# Side-chain substitutions in a minibinder against Csm2

The target is the bacterial CRISPR system Cms protein Csm2.

Target sequence: MIKEEMQAMQTNYHDEKGNIRKELLNQEAEKQANGLIVKRYDRRRQQEVVDDKKSVSSTQLRRFYNEFKGLEKRIRAKDFESVLPLIKMVRSRAFYASNGNKIPRSFKDFLVKNVEAINKKKDFDAFLLHFEAVVGFCYGMGLKK

Starting minibinder sequence: MSPEAEALLRAYVAAFKEDLAGDSAEERERFIEMAVADVASYPSGADPATRERLREILREELQ

All structures and effects on binding described here are predicted by computation, not measured.

## 1. S41K

The mutation S41K, in a binder loop, is predicted to be harmless, with no clear benefit. The serine has no lasting contact with the target, and the lysine brings a positive charge near the target's R91. Any repulsion seems to cost little, perhaps because a flexible side chain can turn away. The starting design remains the template, the best design so far and the basis of the next variant.

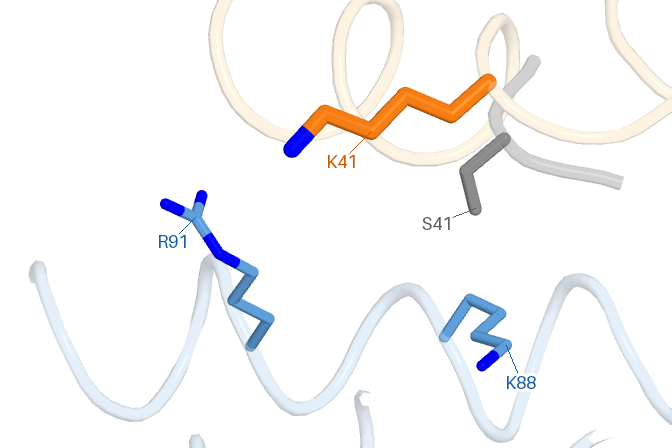
S41K beside target K88 and R91, with the old side chain in gray, the new one in orange and target residues in blue. Here and below, any dashes link polar atoms that lie close in one sampled model; the text follows the consensus of the predictions, so the two can differ.

## 2. A11E and Y42E

Together, A11E in helix 1 and Y42E in a loop are expected to help. A11 only grazes the target's R74, whereas E11 forms a salt bridge with it. Y42 rests against target K88, but E42 finds no stable partner. Binder residues L9 and D38 also gain contact with target M89. The salt bridge is a plausible source of the benefit, although neither mutation is tested alone. Both enter the template.

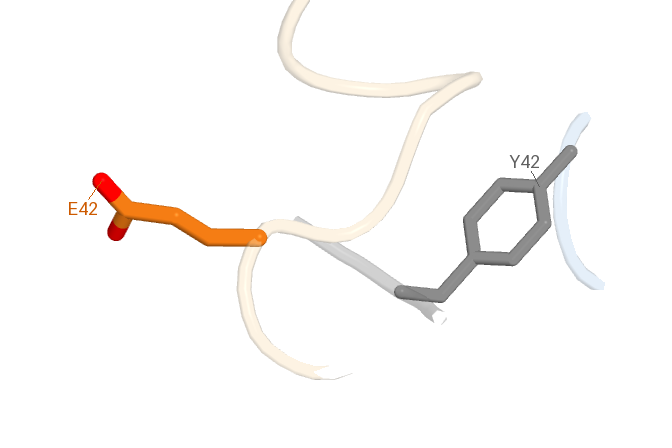
Y42E, with the old binder laid onto the new pose and no target residue close enough to be drawn.

## 3. A35L

In helix 2, A35L is predicted to be helpful. The alanine touches target M89 and makes a backbone hydrogen bond to target S92. The leucine packs against both residues, and the binder's Y12 gains contact with target R74. The larger nonpolar side chain probably fills the space beside the methionine more completely. L35 is carried forward.

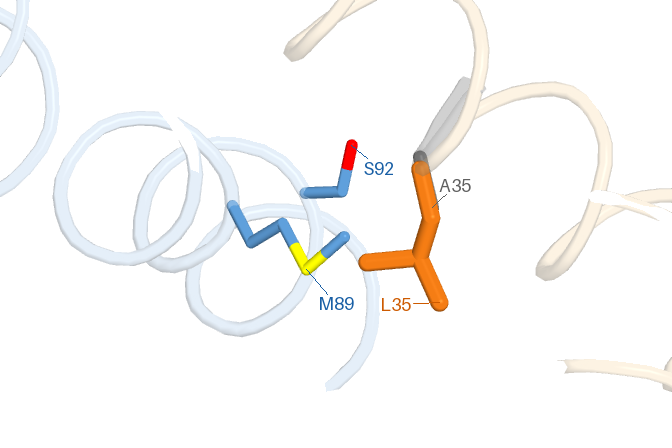
A35L with target residues M89 and S92.

## 4. L20R

L20R, in helix 1, is expected to hurt considerably. Leucine and arginine both lie against the target's Y96, so that contact alone does not explain the result. Elsewhere, binder Y12 loses target R74, while binder L8 gains target S82. A positive charge may be poorly suited to this arginine-rich face of Csm2. The template keeps L20.

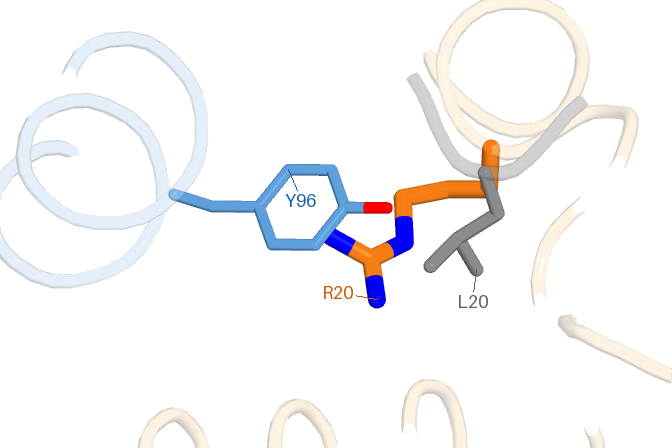
L20R next to the target's Y96.

## 5. F16G and M34E

Combining F16G in helix 1 with M34E in helix 2 is predicted to be very harmful. In the template, F16 lies against target R93, while M34 touches target S92 and hydrogen-bonds to it through the backbone. The variant cannot be placed reliably on the target, so its contacts are unknown. Glycine removes an aromatic ring and tends to destabilize helices, and glutamate puts a charge in place of a nonpolar group. Either could be responsible, and neither is kept.

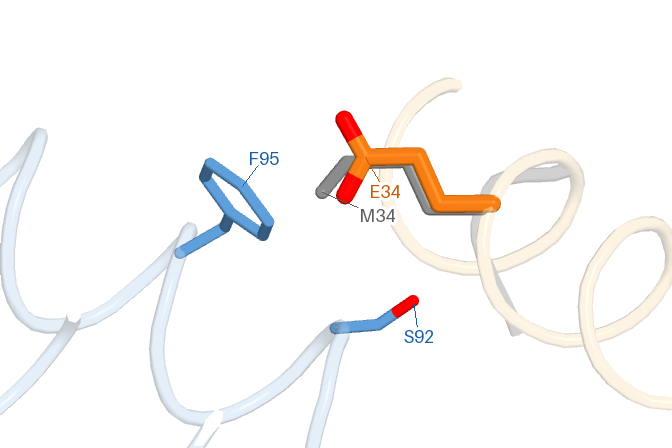
M34E near target S92 and F95, with the variant laid onto the earlier design's pose.

## 6. R30H

The helix 2 mutation R30H is expected neither to help nor to hurt. Neither side chain engages the target consistently, which probably explains why a change in length and charge matters so little. The template is unchanged.

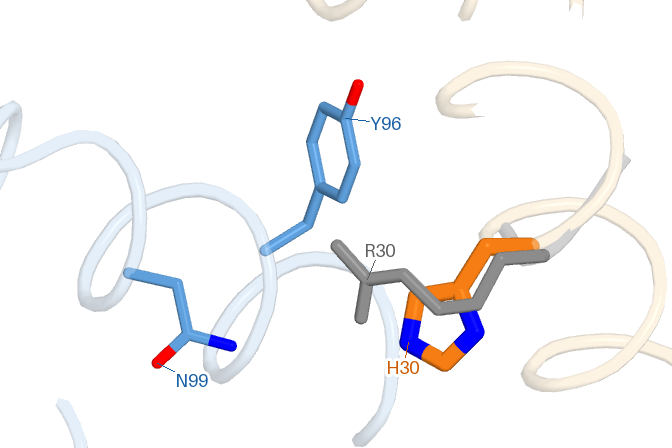
R30H, shown with target Y96 and N99.

## 7. D38R

Reversing a charge in helix 2 with D38R is predicted to be strongly harmful. D38 forms a salt bridge with target R91, hydrogen-bonds to the backbone and side chain of target S92, and touches target K88 and M89. The arginine packs against K88 and R91 and bonds to the K88 backbone, but it gives up the aspartate's polar interactions and sits near the lysine's like charge.

Helix 1 is affected too: L9 loses target M89 and Y12 loses target E67, although F16 gains M89. This basic patch of the target appears to call for an acidic partner, and D38 stays.

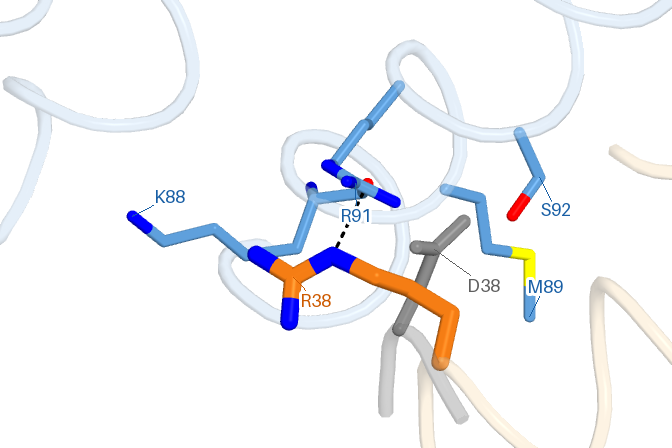
D38R among target residues K88, M89, R91 and S92.

## 8. L8M

L8M, a conservative change in helix 1, is expected to help. The leucine contacts target R74 and L86, while the methionine keeps L86 and exchanges R74 for target S82. Its unbranched, flexible side chain may follow this surface more closely while remaining hydrophobic. The variant becomes the template.

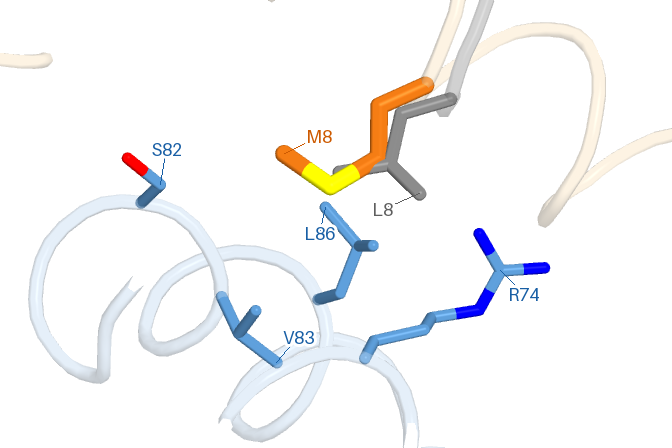
L8M with target R74, S82, V83 and L86.

## 9. E27F

Introducing an aromatic ring into helix 2 with E27F is predicted to be harmful. Like the glutamate, the phenylalanine only brushes target Y96, and binder M8 loses its contact with target S82. The local contacts offer little explanation, though the ring may be left exposed to solvent with no packing in return. E27 is retained.

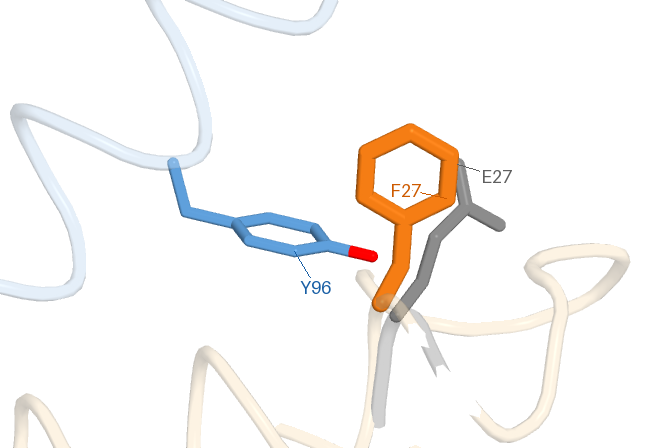
E27F and the target's Y96.

## 10. D38V

D38V, in helix 2, is expected to hurt severely. Valine cannot reproduce the aspartate's salt bridge to target R91 or its hydrogen bonds to target S92, and it touches only target K88. Nearby packing also recedes, as binder F31 loses S92 and binder V39 loses target P85 and M89. Since a neutral replacement fares badly just as a positive one does, the aspartate's own polar bonds probably matter, beyond simply avoiding repulsion. The template keeps D38.

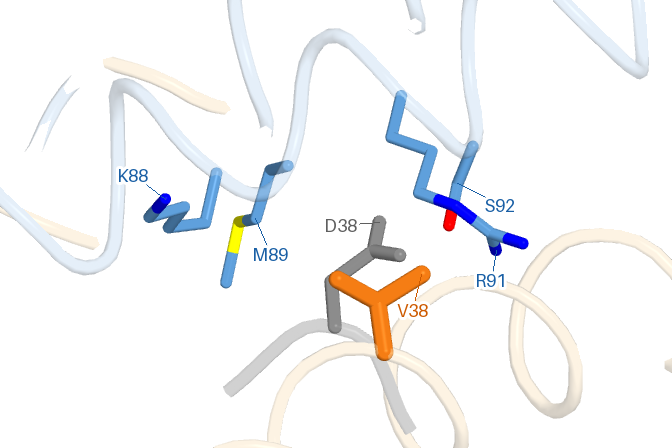
D38V, shown with target K88, M89, R91 and S92.

## 11. L35D

The variant carrying L35D in helix 2 is predicted to be much worse off, making this a very harmful mutation. The leucine sits against target M89 and S92, whereas with aspartate no dependable binding arrangement emerges. A likely reason is the cost of removing water from a charged group at a site suited to nonpolar packing. L35 remains in place.

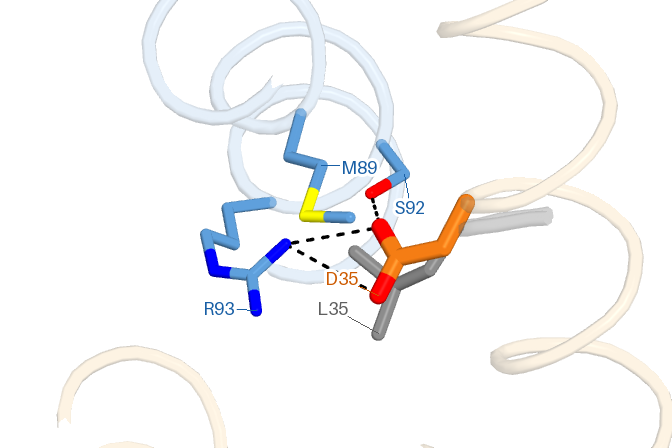
L35D with target residues M89, S92 and R93.

## 12. Y12M and L35V

Pairing Y12M in helix 1 with L35V in helix 2 is expected to hurt greatly. The template's Y12 packs against target E67, L71, R74, L86 and M89, and hydrogen-bonds to E67 and the L86 backbone. Binder L35 meets target M89 and S92. The variant's position on the target is too uncertain to assign new contacts. Methionine lacks the tyrosine's ring and hydroxyl, while valine is shorter than leucine and less favorable in a helix. Their effects cannot be separated, and both are discarded.

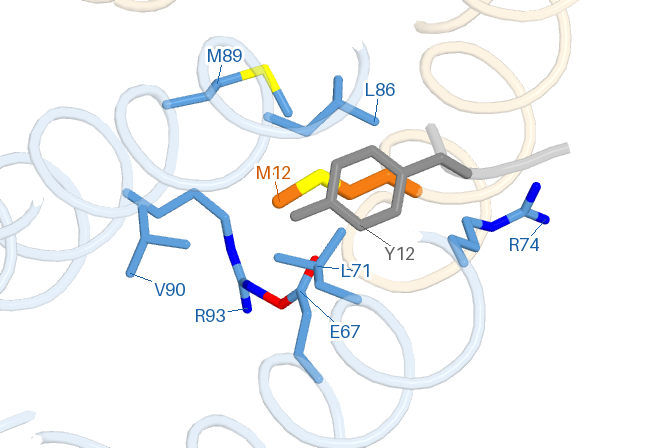
Y12M amid target residues including E67, L71, R74, L86 and M89.

## 13. V39A

Shortening a helix 2 side chain with V39A is predicted to be helpful. The valine touches target P85 and M89, and the alanine keeps only M89. Elsewhere, binder M8 gains target R74, binder P43 reaches target L84, and the backbone of binder L35 bonds to target S92. In exchange, binder D38 and E42 lose contact with target M89 and K88, respectively. The smaller residue may let the binder settle into a better overall fit. A39 joins the template.

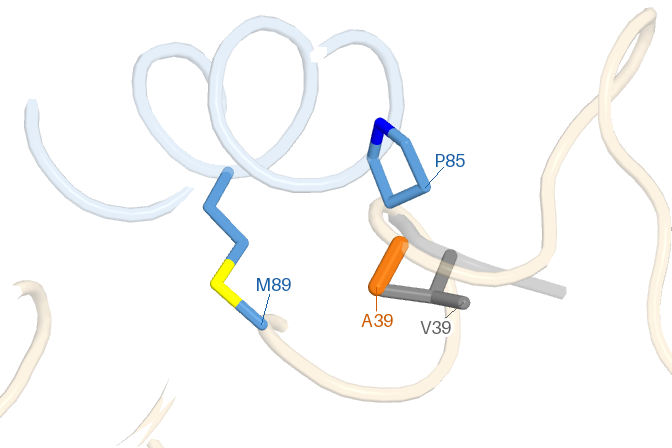
V39A beside target P85 and M89.

## 14. D19L

In helix 1, D19L is expected to hurt. The aspartate forms salt bridges with target R63 and R93, whereas the leucine leans on target Y96 instead. Binder A39 also picks up target P85. The added nonpolar contact apparently does not repay the loss of charge pairing, and D19 stays.

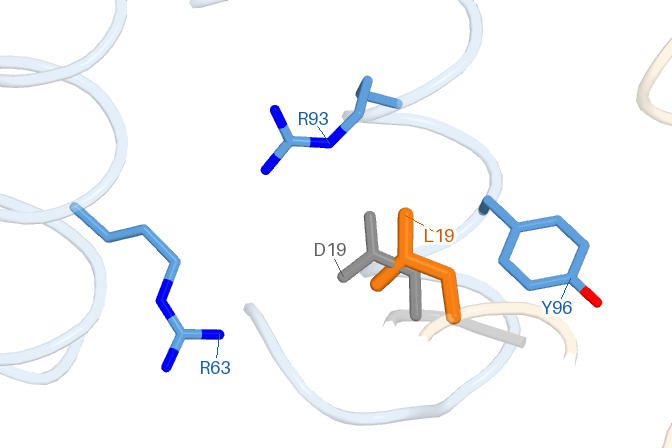
D19L with target R63, R93 and Y96.

## 15. Y12F

Y12F, which removes only a hydroxyl group from helix 1, is predicted to be harmful. The ring still meets target E67, L71, L86 and M89, but the hydrogen bonds to E67 and the L86 backbone disappear, along with contact with target R74. Binder P43 also loses target N119. The comparison suggests that the hydroxyl helps anchor the ring in this site. The template retains Y12.

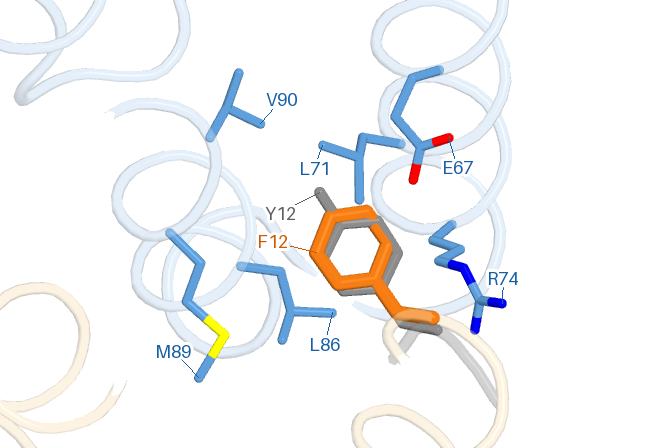
Y12F among target E67, L71, R74, L86, M89 and V90.

## 16. M34S

M34S, in helix 2, is predicted to be harmless but no improvement. The methionine lies against target S92 and F95 and makes a backbone hydrogen bond to S92. Serine preserves that bond and trades the packing for another hydrogen bond to S92. These changes may roughly cancel, or the side chain may contribute little. The template keeps M34.

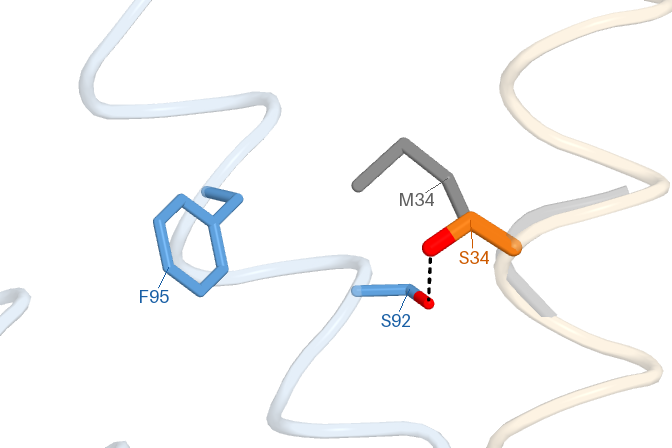
M34S next to target S92 and F95.

## 17. D19L and L20V

The neighboring helix 1 mutations D19L and L20V are together expected to hurt. L19 rests against target R93 but cannot form the aspartate's salt bridges to it and to target R63. V20 keeps the leucine's contact with target Y96. Because D19L alone is also predicted to be harmful, the lost salt bridges may be explanation enough. The valine does not rescue the variant, and its own effect is unresolved. Neither mutation is adopted.

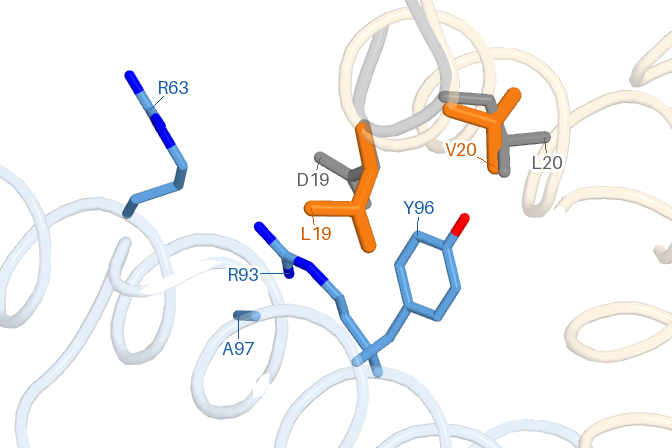
D19L and L20V with target R63, R93, Y96 and A97.

## 18. L9Y and Y12F

Making both L9Y and Y12F in helix 1 is predicted to be harmful. Y9 adds target L86 to the leucine's contact with target M89. F12 lacks the tyrosine's hydrogen bonds and touches target E67, L86, M89 and V90, but no longer L71 or R74.

Binder D19 gains a backbone hydrogen bond to target Y96 but loses its salt bridge to target R93. Binder D23 and D38 gain packing with Y96 and M89, respectively, while binder M8 loses target V83 and binder L35 its backbone bond to target S92. A tyrosine at position 9 apparently cannot make up for the one removed at position 12, and the template stands.

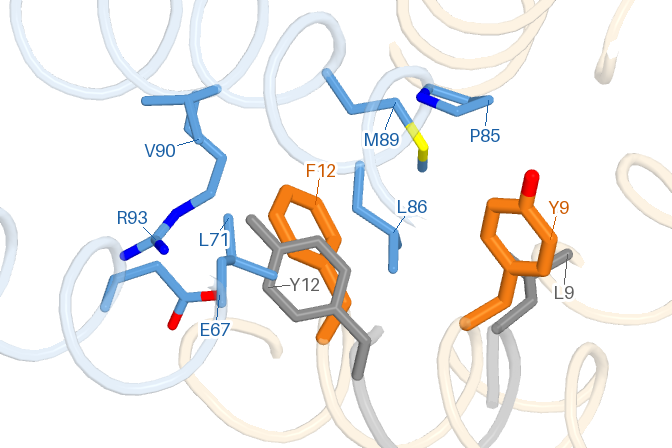
Y12F and L9Y with target residues including E67, L86, M89 and V90.

## The final design

The best design overall is variant 13, which carries L8M, A11E, A35L, V39A and Y42E. Together these mutations are expected to help greatly relative to the starting design, and the interface is modelled with confidence.

Final sequence: MSPEAEAMLREYVAAFKEDLAGDSAEERERFIEMLVADAASEPSGADPATRERLREILREELQ

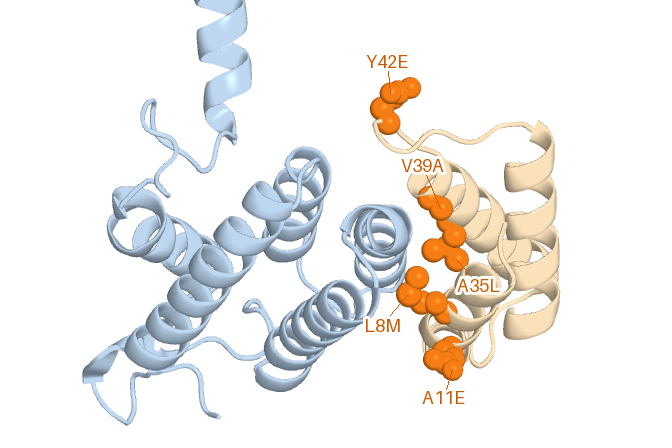
The whole final complex, with the target in pale blue, the binder in pale orange and the side chains that differ from the start as orange spheres.

## What Csm2 wants from a binder

The predictions favor nonpolar packing around target L86 and M89, flanked by acidic residues that meet the target's arginines. On binder helix 1, position 12 calls for tyrosine, offering both a ring and a hydrogen-bonding hydroxyl, and position 8 prefers methionine to leucine. Aspartate at position 19 pairs with target R63 and R93, and leucine at position 20 lies against target Y96. Glutamate at position 11 and phenylalanine at position 16 also appear suitable, although the evidence for each comes from a double mutation.

On helix 2, the favored residues are aspartate at position 38, facing target R91 and S92, leucine at position 35, against target M89, and a small alanine at position 39. Size is thus a local matter, with more bulk preferred at position 35 and less a helical turn away. Binder F31 also packs against the target but is untested, while positions 30, 34 and 41 tolerate the single mutations tried.

The predictions argue against replacing the binder's aspartates at positions 19 and 38, removing the hydroxyl at position 12, or placing arginine at position 20, phenylalanine at position 27 or a negative charge at position 35.